The target is BRCA1-associated ATM activator 1-like, from Salmoninae.

Target sequence: MDSECLVLLPRVCAVLADPRQSLPDDTSFEKLLDWFTGLTKEDHGLALLESCPCLVDYISTVCLDKTTDPSMLSFSLKLSGLLAASQHGFNLLQDRSILGVAYDSARWQVAGLWEDPSVRIGWIHGLSSMMRHTQAFHFLDRA

Starting minibinder sequence: LFREFEKELRELLEKAKKSKDPEEKRRILQELLRRLEELDEAFEGNEEAIDFIREIFSAVFRIFMQ

Computed backbone of the complex, before any changes:
């Protein structure tokens, strides 16, 4: 694991946790997702992301707030897919009932968010990521 | 044409529902998601396509979370 990641990740979490900072623009969210995706390809990188409670807290906050900015929701959905790719990450999200709420398209249709292309892409990519890497889905978590 | 997408994706969805093989089911669901992205790009802003994508996505998610 690269020690520079241990320094940068807490700083990123501090920015995400501060509601008084300017909201990141779409380009900044894309760069963060690229970085996180790259980390999941490195040894212990996914475990590092799982060790940051701010990520699960951020996803929970964004997905439970119906007035959420579409770009923030799209980012959170994609991030949830990256975390849910492992059994431990999936359990972290489900302990907070995040996936059932975040991926219920009927809720977001009422809020008009399904009409936003960023939100649709967030849903599609988030669920696809979970399926690609969620080994336990087909053998451990299903009846 | 949109009707062609609609027919093909509904057939894939039924195949996933009937499948008894978890790996086959996963492959079909992932293909459905890929096709939804193609549909969204091909019919940008089309209300009928957006509604259809929601319908299929909801069905995929329900099967995944069973």

All structures and binding outcomes described here are computed predictions rather than measurements.

The first variant combines L33I, R54I and M65G, and its complex with the target is predicted to be far weaker than that of the starting design, which remains the incumbent. Originally, binder L33 in helix 2 rests against target L127, S128 and M131. In helix 3, binder R54 lies against target S105 and W114 and hydrogen-bonds to Q109, while binder M65 grazes the target. The variant cannot be placed reliably, so no new contacts explain the loss.

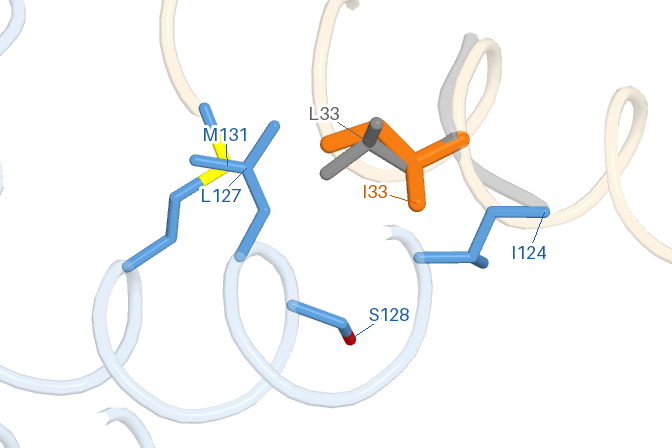
Binder mutation L33I is shown with the old side chain in gray, the new one in orange, and target I124, L127, S128 and M131 in blue. Throughout, dashed lines are the polar contacts of just the one model drawn; the description keeps to bonds found in a majority of the models.

I would call P22T with R54Q and F64V neutral for predicted binding. Binder Q54 hydrogen-bonds to target S105 and Q109, suggesting that this polar patch needs no positive charge. The smaller V64 keeps target M131 and gains L140 but loses L127, M130 and F137, while binder T22 reaches target F137 and H138, perhaps in compensation.

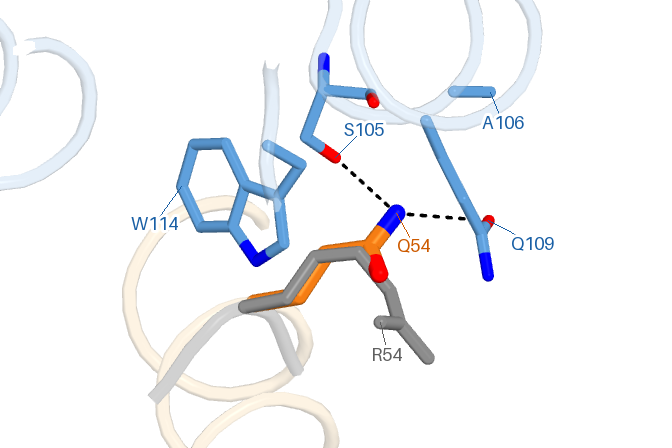
Binder mutation R54Q is shown with target S105, A106, Q109 and W114.

Carrying R54A and F64Y, the binder is essentially unchanged in modelled binding. Alanine still touches target Q109 and W114 without the hydrogen bond, which therefore seems dispensable. Tyrosine, in helix 3, preserves the aromatic contact with target L127, M130 and M131.

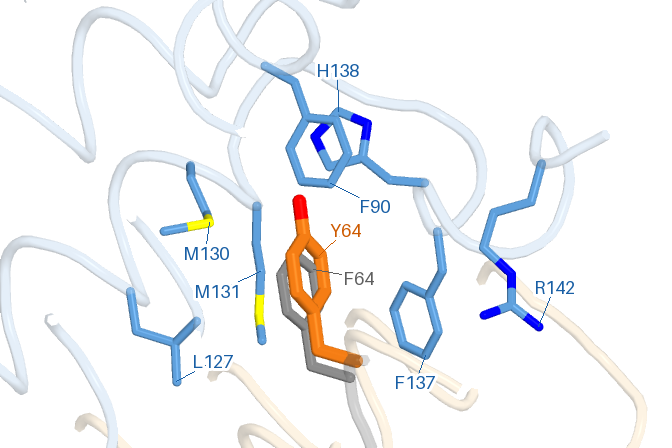
Binder mutation F64Y is shown with target L127, M130, M131 and F137.

With L29Y and I50L, the binder is expected to bind less avidly. In helix 2, Y29 adds target F137 to its contact with M131. In helix 3, L50 stays against target R120 but loses the backbone hydrogen bond to W114. Binder F57 and F61 both lose target L127, so the mutations may disturb the seating of helix 3.

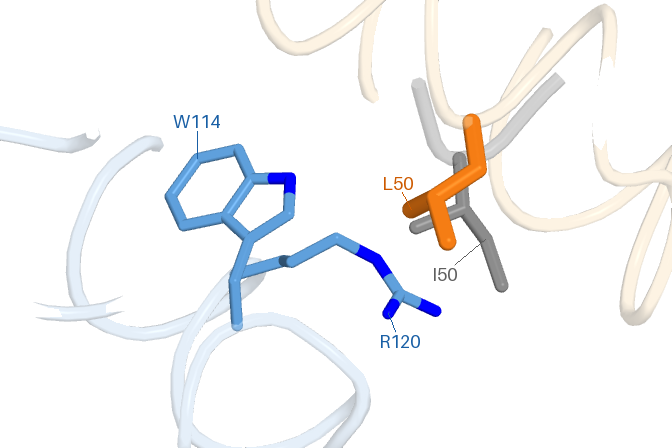
Binder mutation I50L is shown with target W114 and R120.

In predicted binding, the variant with L29F, I50S and Q66E is impaired. Binder F29 retains target M131, and E66, in the terminal loop, makes no lasting contact. Serine hydrogen-bonds to target W114 but no longer lies against R120. Lost nonpolar contact is a plausible cost, although this variant, like the preceding one, also puts an aromatic ring at binder position 29.

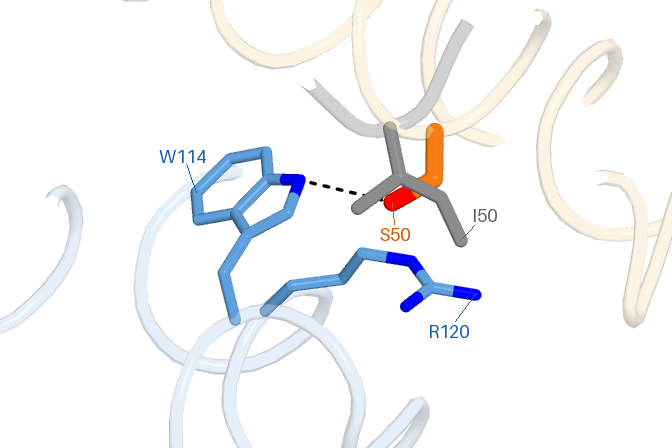
Binder mutation I50S is shown with target W114 and R120.

When F61K and F64Y are included, the binder is predicted to underperform the incumbent. Binder F61, in helix 3, touches target Y103 and L127; lysine keeps Y103 and hydrogen-bonds to its backbone but loses L127. Binder Y64 loses target M130 here. Since F64Y is tolerated in an earlier variant, the likelier cause is a charge replacing a ring on a hydrophobic surface.

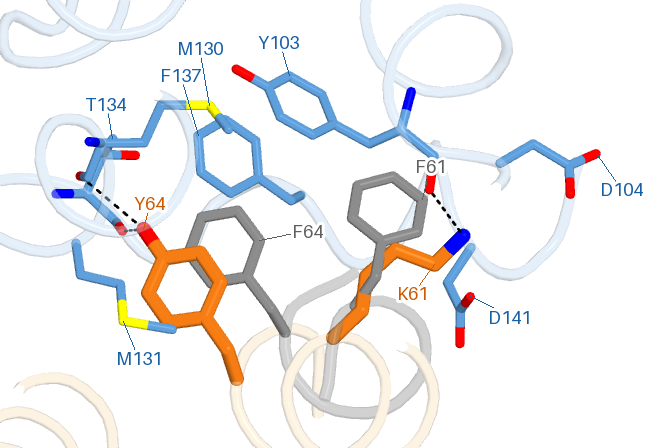
Binder mutations F64Y and F61K are shown with target Y103, M130, M131 and F137.

The complex formed with R26N and Q30T, both in helix 2, is modelled as about as tight as the incumbent's. Binder N26 settles against target Q135, T30 only brushes target M131, and binder L33 loses that methionine. This part of the interface appears to tolerate some loosening.

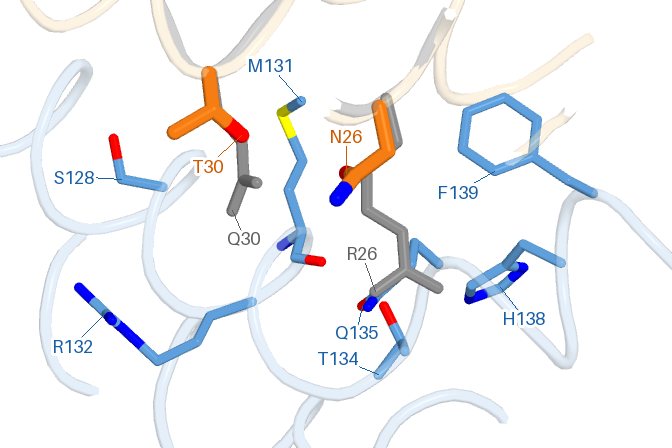
Binder mutations R26N and Q30T are shown with target S128, M131, R132 and Q135.

I would call K7R with F61W a winner for predicted binding, and both mutations pass into a new incumbent. Binder position 7, in helix 1, has no steady contact before or after. Tryptophan keeps target Y103 and L127 and extends to L99, so its larger ring probably covers this hydrophobic patch more fully. Elsewhere, binder Q30 gains a hydrogen bond to the backbone of target S128, while binder F57 loses target I124.

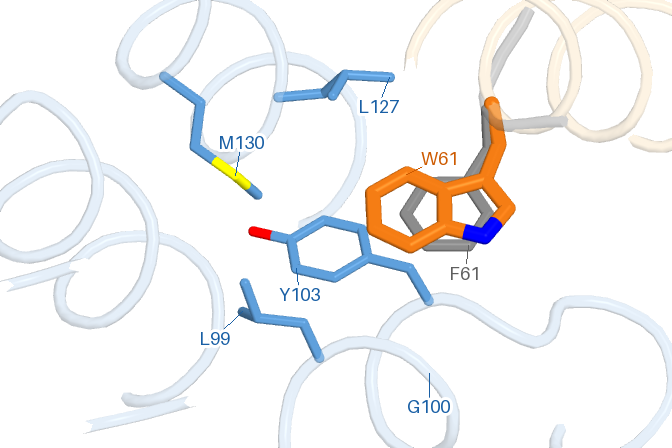
Binder mutation F61W is shown with target L99, Y103, L127 and M130.

Carrying K25N, Q30D and F64N, the binder is impaired in computed binding relative to the new incumbent. N25 loses target F139, and D30 loses the hydrogen bond to target S128. N64 touches only target F137, giving up a broad patch that includes L127, M130 and M131. A small polar amide plausibly suits that surface poorly, but the three effects cannot be separated.

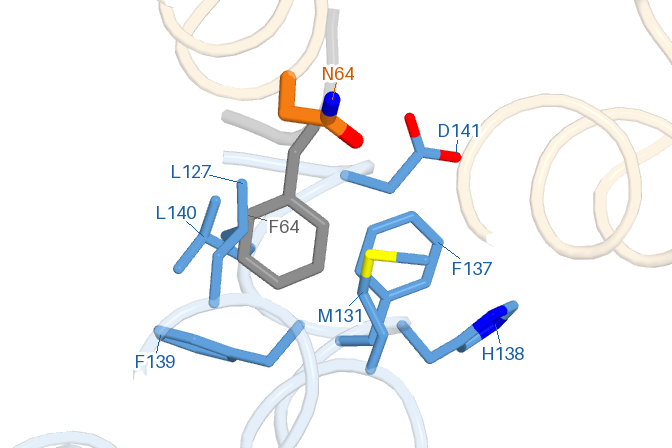
Binder mutation F64N is shown with target L127, M131, F137 and F139.

With E37L and F64W, the prediction is that the binder may well bind just as before. Leucine, in helix 2, replaces the glutamate's hydrogen bond to target H125 with nonpolar contact and keeps I124. Tryptophan still covers target L127, M130 and M131, suggesting room for a larger ring.

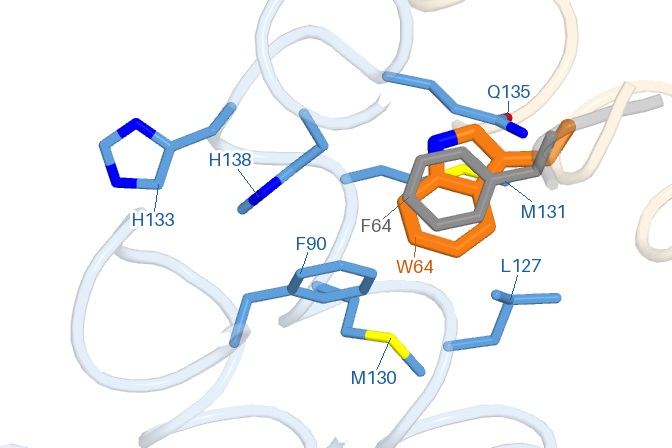
Binder mutation F64W is shown with target L127, M130, M131 and Q135.

In modelled binding, the variant with E23L, R26L and E37I is unchanged. Binder L23 makes no steady contact, and L26 stays against target M131 without the arginine's hydrogen bond to its backbone. I37 meets target I124 and H125 as leucine does, so a sizeable aliphatic group seems able to stand in for glutamate.

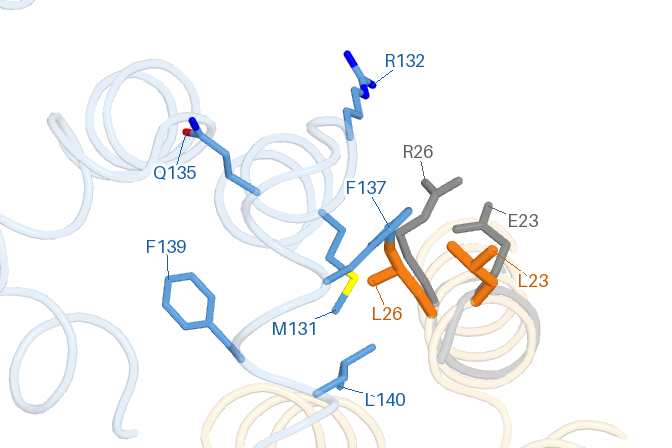
Binder mutations R26L and E23L are shown with target M131, R132 and Q135.

With P22R and F64Y included, the binder is expected to track the incumbent closely. Unlike proline, R22 in helix 2 forms a salt bridge with target D141 and a hydrogen bond to H138. Y64 keeps target L127, M130 and M131. The new polar bonds may be worth little in competition with water, or be offset as binder E37 and D40 lose packing against target I124 and R120.

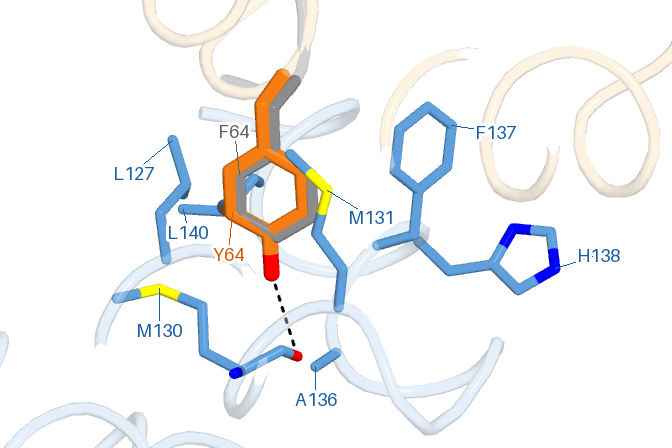
Binder mutation F64Y is shown with target L127, M130, M131 and F137.

The complex formed with R26I and F57L is predicted to be tighter, and this variant becomes the incumbent. I26 gives up the hydrogen bond to target M131 but lies against both M131 and F137. L57, in helix 3, keeps target W114 and W123 and exchanges Y103 and L127 for I124. Binder Q30 also engages target S128 more fully, and binder L33 reaches target I124. The smaller leucine may let the helices settle more closely, though neither mutation is tested alone.

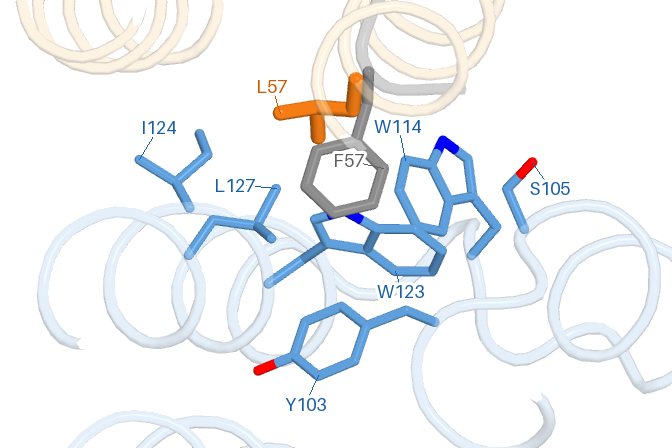
Binder mutation F57L is shown with target Y103, W114, W123, I124 and L127.

I would call E37M with L57W a loser for predicted binding. Tryptophan adds target Y103, S105 and L127 and a hydrogen bond to the W123 backbone, while methionine loses the bond to target H125. Binder Q30 and R54 also lose hydrogen bonds to target S128 and S105, respectively. Because other nonpolar residues are tolerated at position 37, the bulky ring is the likelier cause, perhaps making its contacts at the expense of the overall fit.

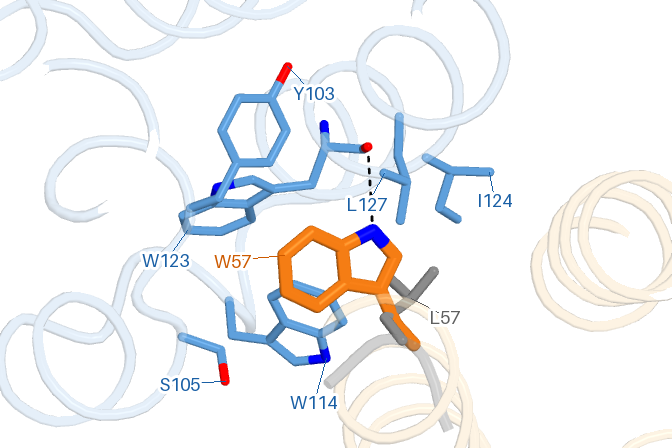
Binder mutation L57W is shown with target Y103, S105, W114, W123 and L127.

Carrying P22N and E23D, the binder is unchanged in predicted binding. N22 rests against target F137 and D23 hydrogen-bonds to target T134, while binder M65 loses target F90. These peripheral exchanges appear to matter little.

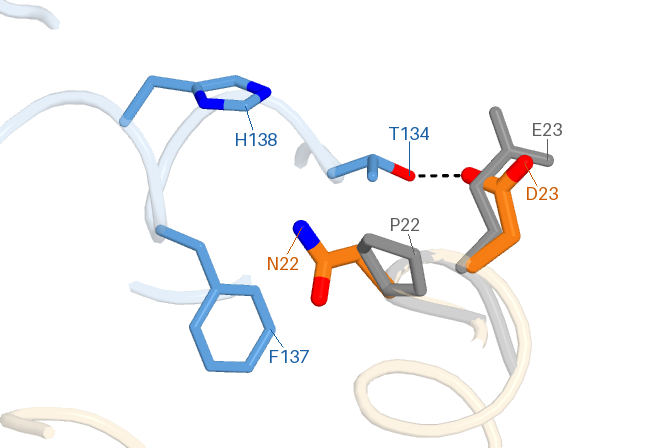
Binder mutations P22N and E23D are shown with target T134, F137 and H138.

With L1S, E47R and F64Y, the binder is expected to bind more avidly, and all three mutations are carried forward. Binder position 1 remains without a steady contact. R47, in helix 3, forms a salt bridge with target E115, which glutamate cannot offer. Y64 keeps target M130 and M131, trades F137 for A136, and hydrogen-bonds to the M130 backbone. Either new bond could contribute, although earlier variants with F64Y, which lack that hydrogen bond, show no gain.

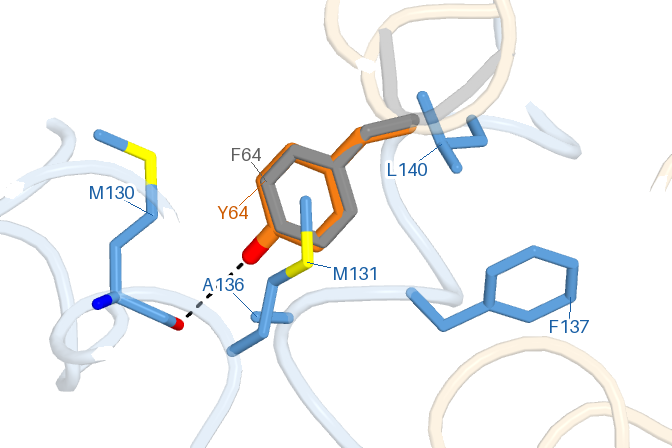
Binder mutation F64Y is shown with target M130, M131, A136 and F137.

In computed binding, the variant with P22R and R47E is unchanged, and the incumbent stands. R22 only grazes target T134, and restoring binder E47 removes the salt bridge with target E115. That bridge is thus unlikely to explain the preceding gain by itself.

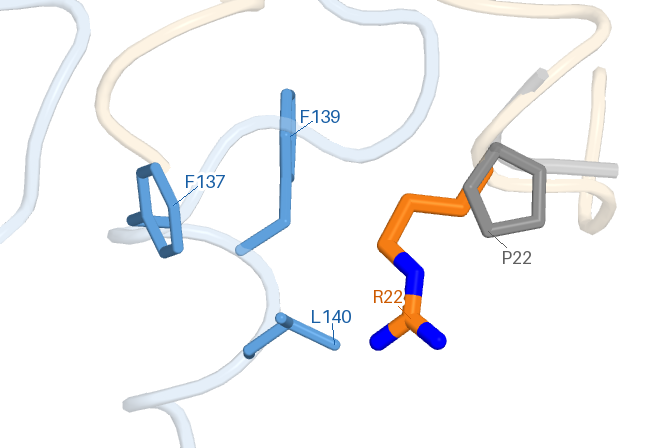
Binder mutation P22R is shown with target F137, F139 and L140.

When K25M, E37T and L57K are included, the binder is predicted to underperform the incumbent by a wide margin. Position 25 has no steady contact either way. The short T37 loses target I121 and the hydrogen bond to H125, and scarcely reaches I124. K57 loses target I124 and brings a charge beside W114 and W123. Burying that charge and uncovering the target's isoleucine are both plausible costs.

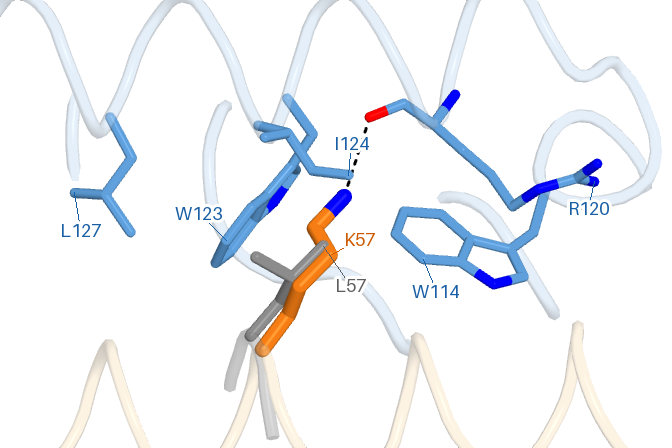
Binder mutation L57K is shown with target W114, R120, W123 and I124.

The best design overall carries L1S, K7R, R26I, E47R, F57L, F61W and F64Y. It is predicted to bind far better than the starting design, through a confidently modelled interface.

Final sequence: SFREFERELRELLEKAKKSKDPEEKIRILQELLRRLEELDEAFEGNREAIDFIREILSAVWRIYMQ

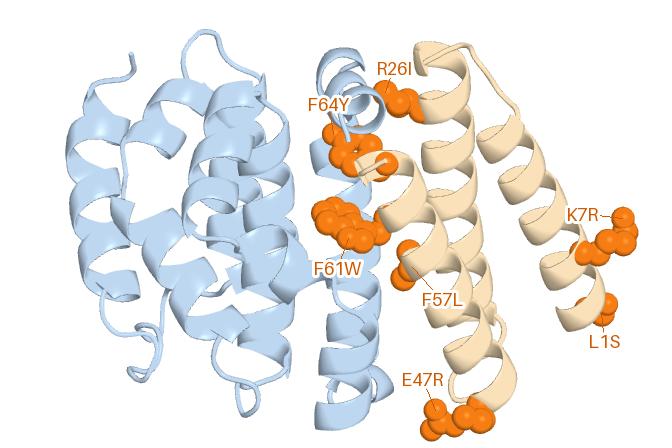
The final complex is shown with the target in pale blue, the binder in pale orange, and side chains that differ from the start as orange spheres.

The predictions favor a binder whose helices 2 and 3 present a fitted hydrophobic face. On helix 3, this means a medium-sized leucine at 57 against target W114, W123 and I124, tryptophan at 61 across target L99, Y103 and L127, and a largely nonpolar residue at 64 against target M130 and M131, where tyrosine can add a hydrogen bond. On helix 2, aliphatic residues at 26, 29 and 33 gather around target M131. Binder I50 is best retained beside target W114 and R120. Because mutations come in groups, these preferences are inferences.

Around this core, the favored design pairs binder Q30 with target S128, binder D40 with target R120, and binder E37 with target H125, although leucine or isoleucine also serves at 37. Binder position 54 tolerates glutamine or alanine, and salt bridges from 22 or 47 bring no clear benefit. The predictions argue against lysine at 57 or 61 and tryptophan at 57 and, less directly, against small polar residues at 37, 50 or 64, aromatic rings at 29, and the combination of L33I, R54I and M65G.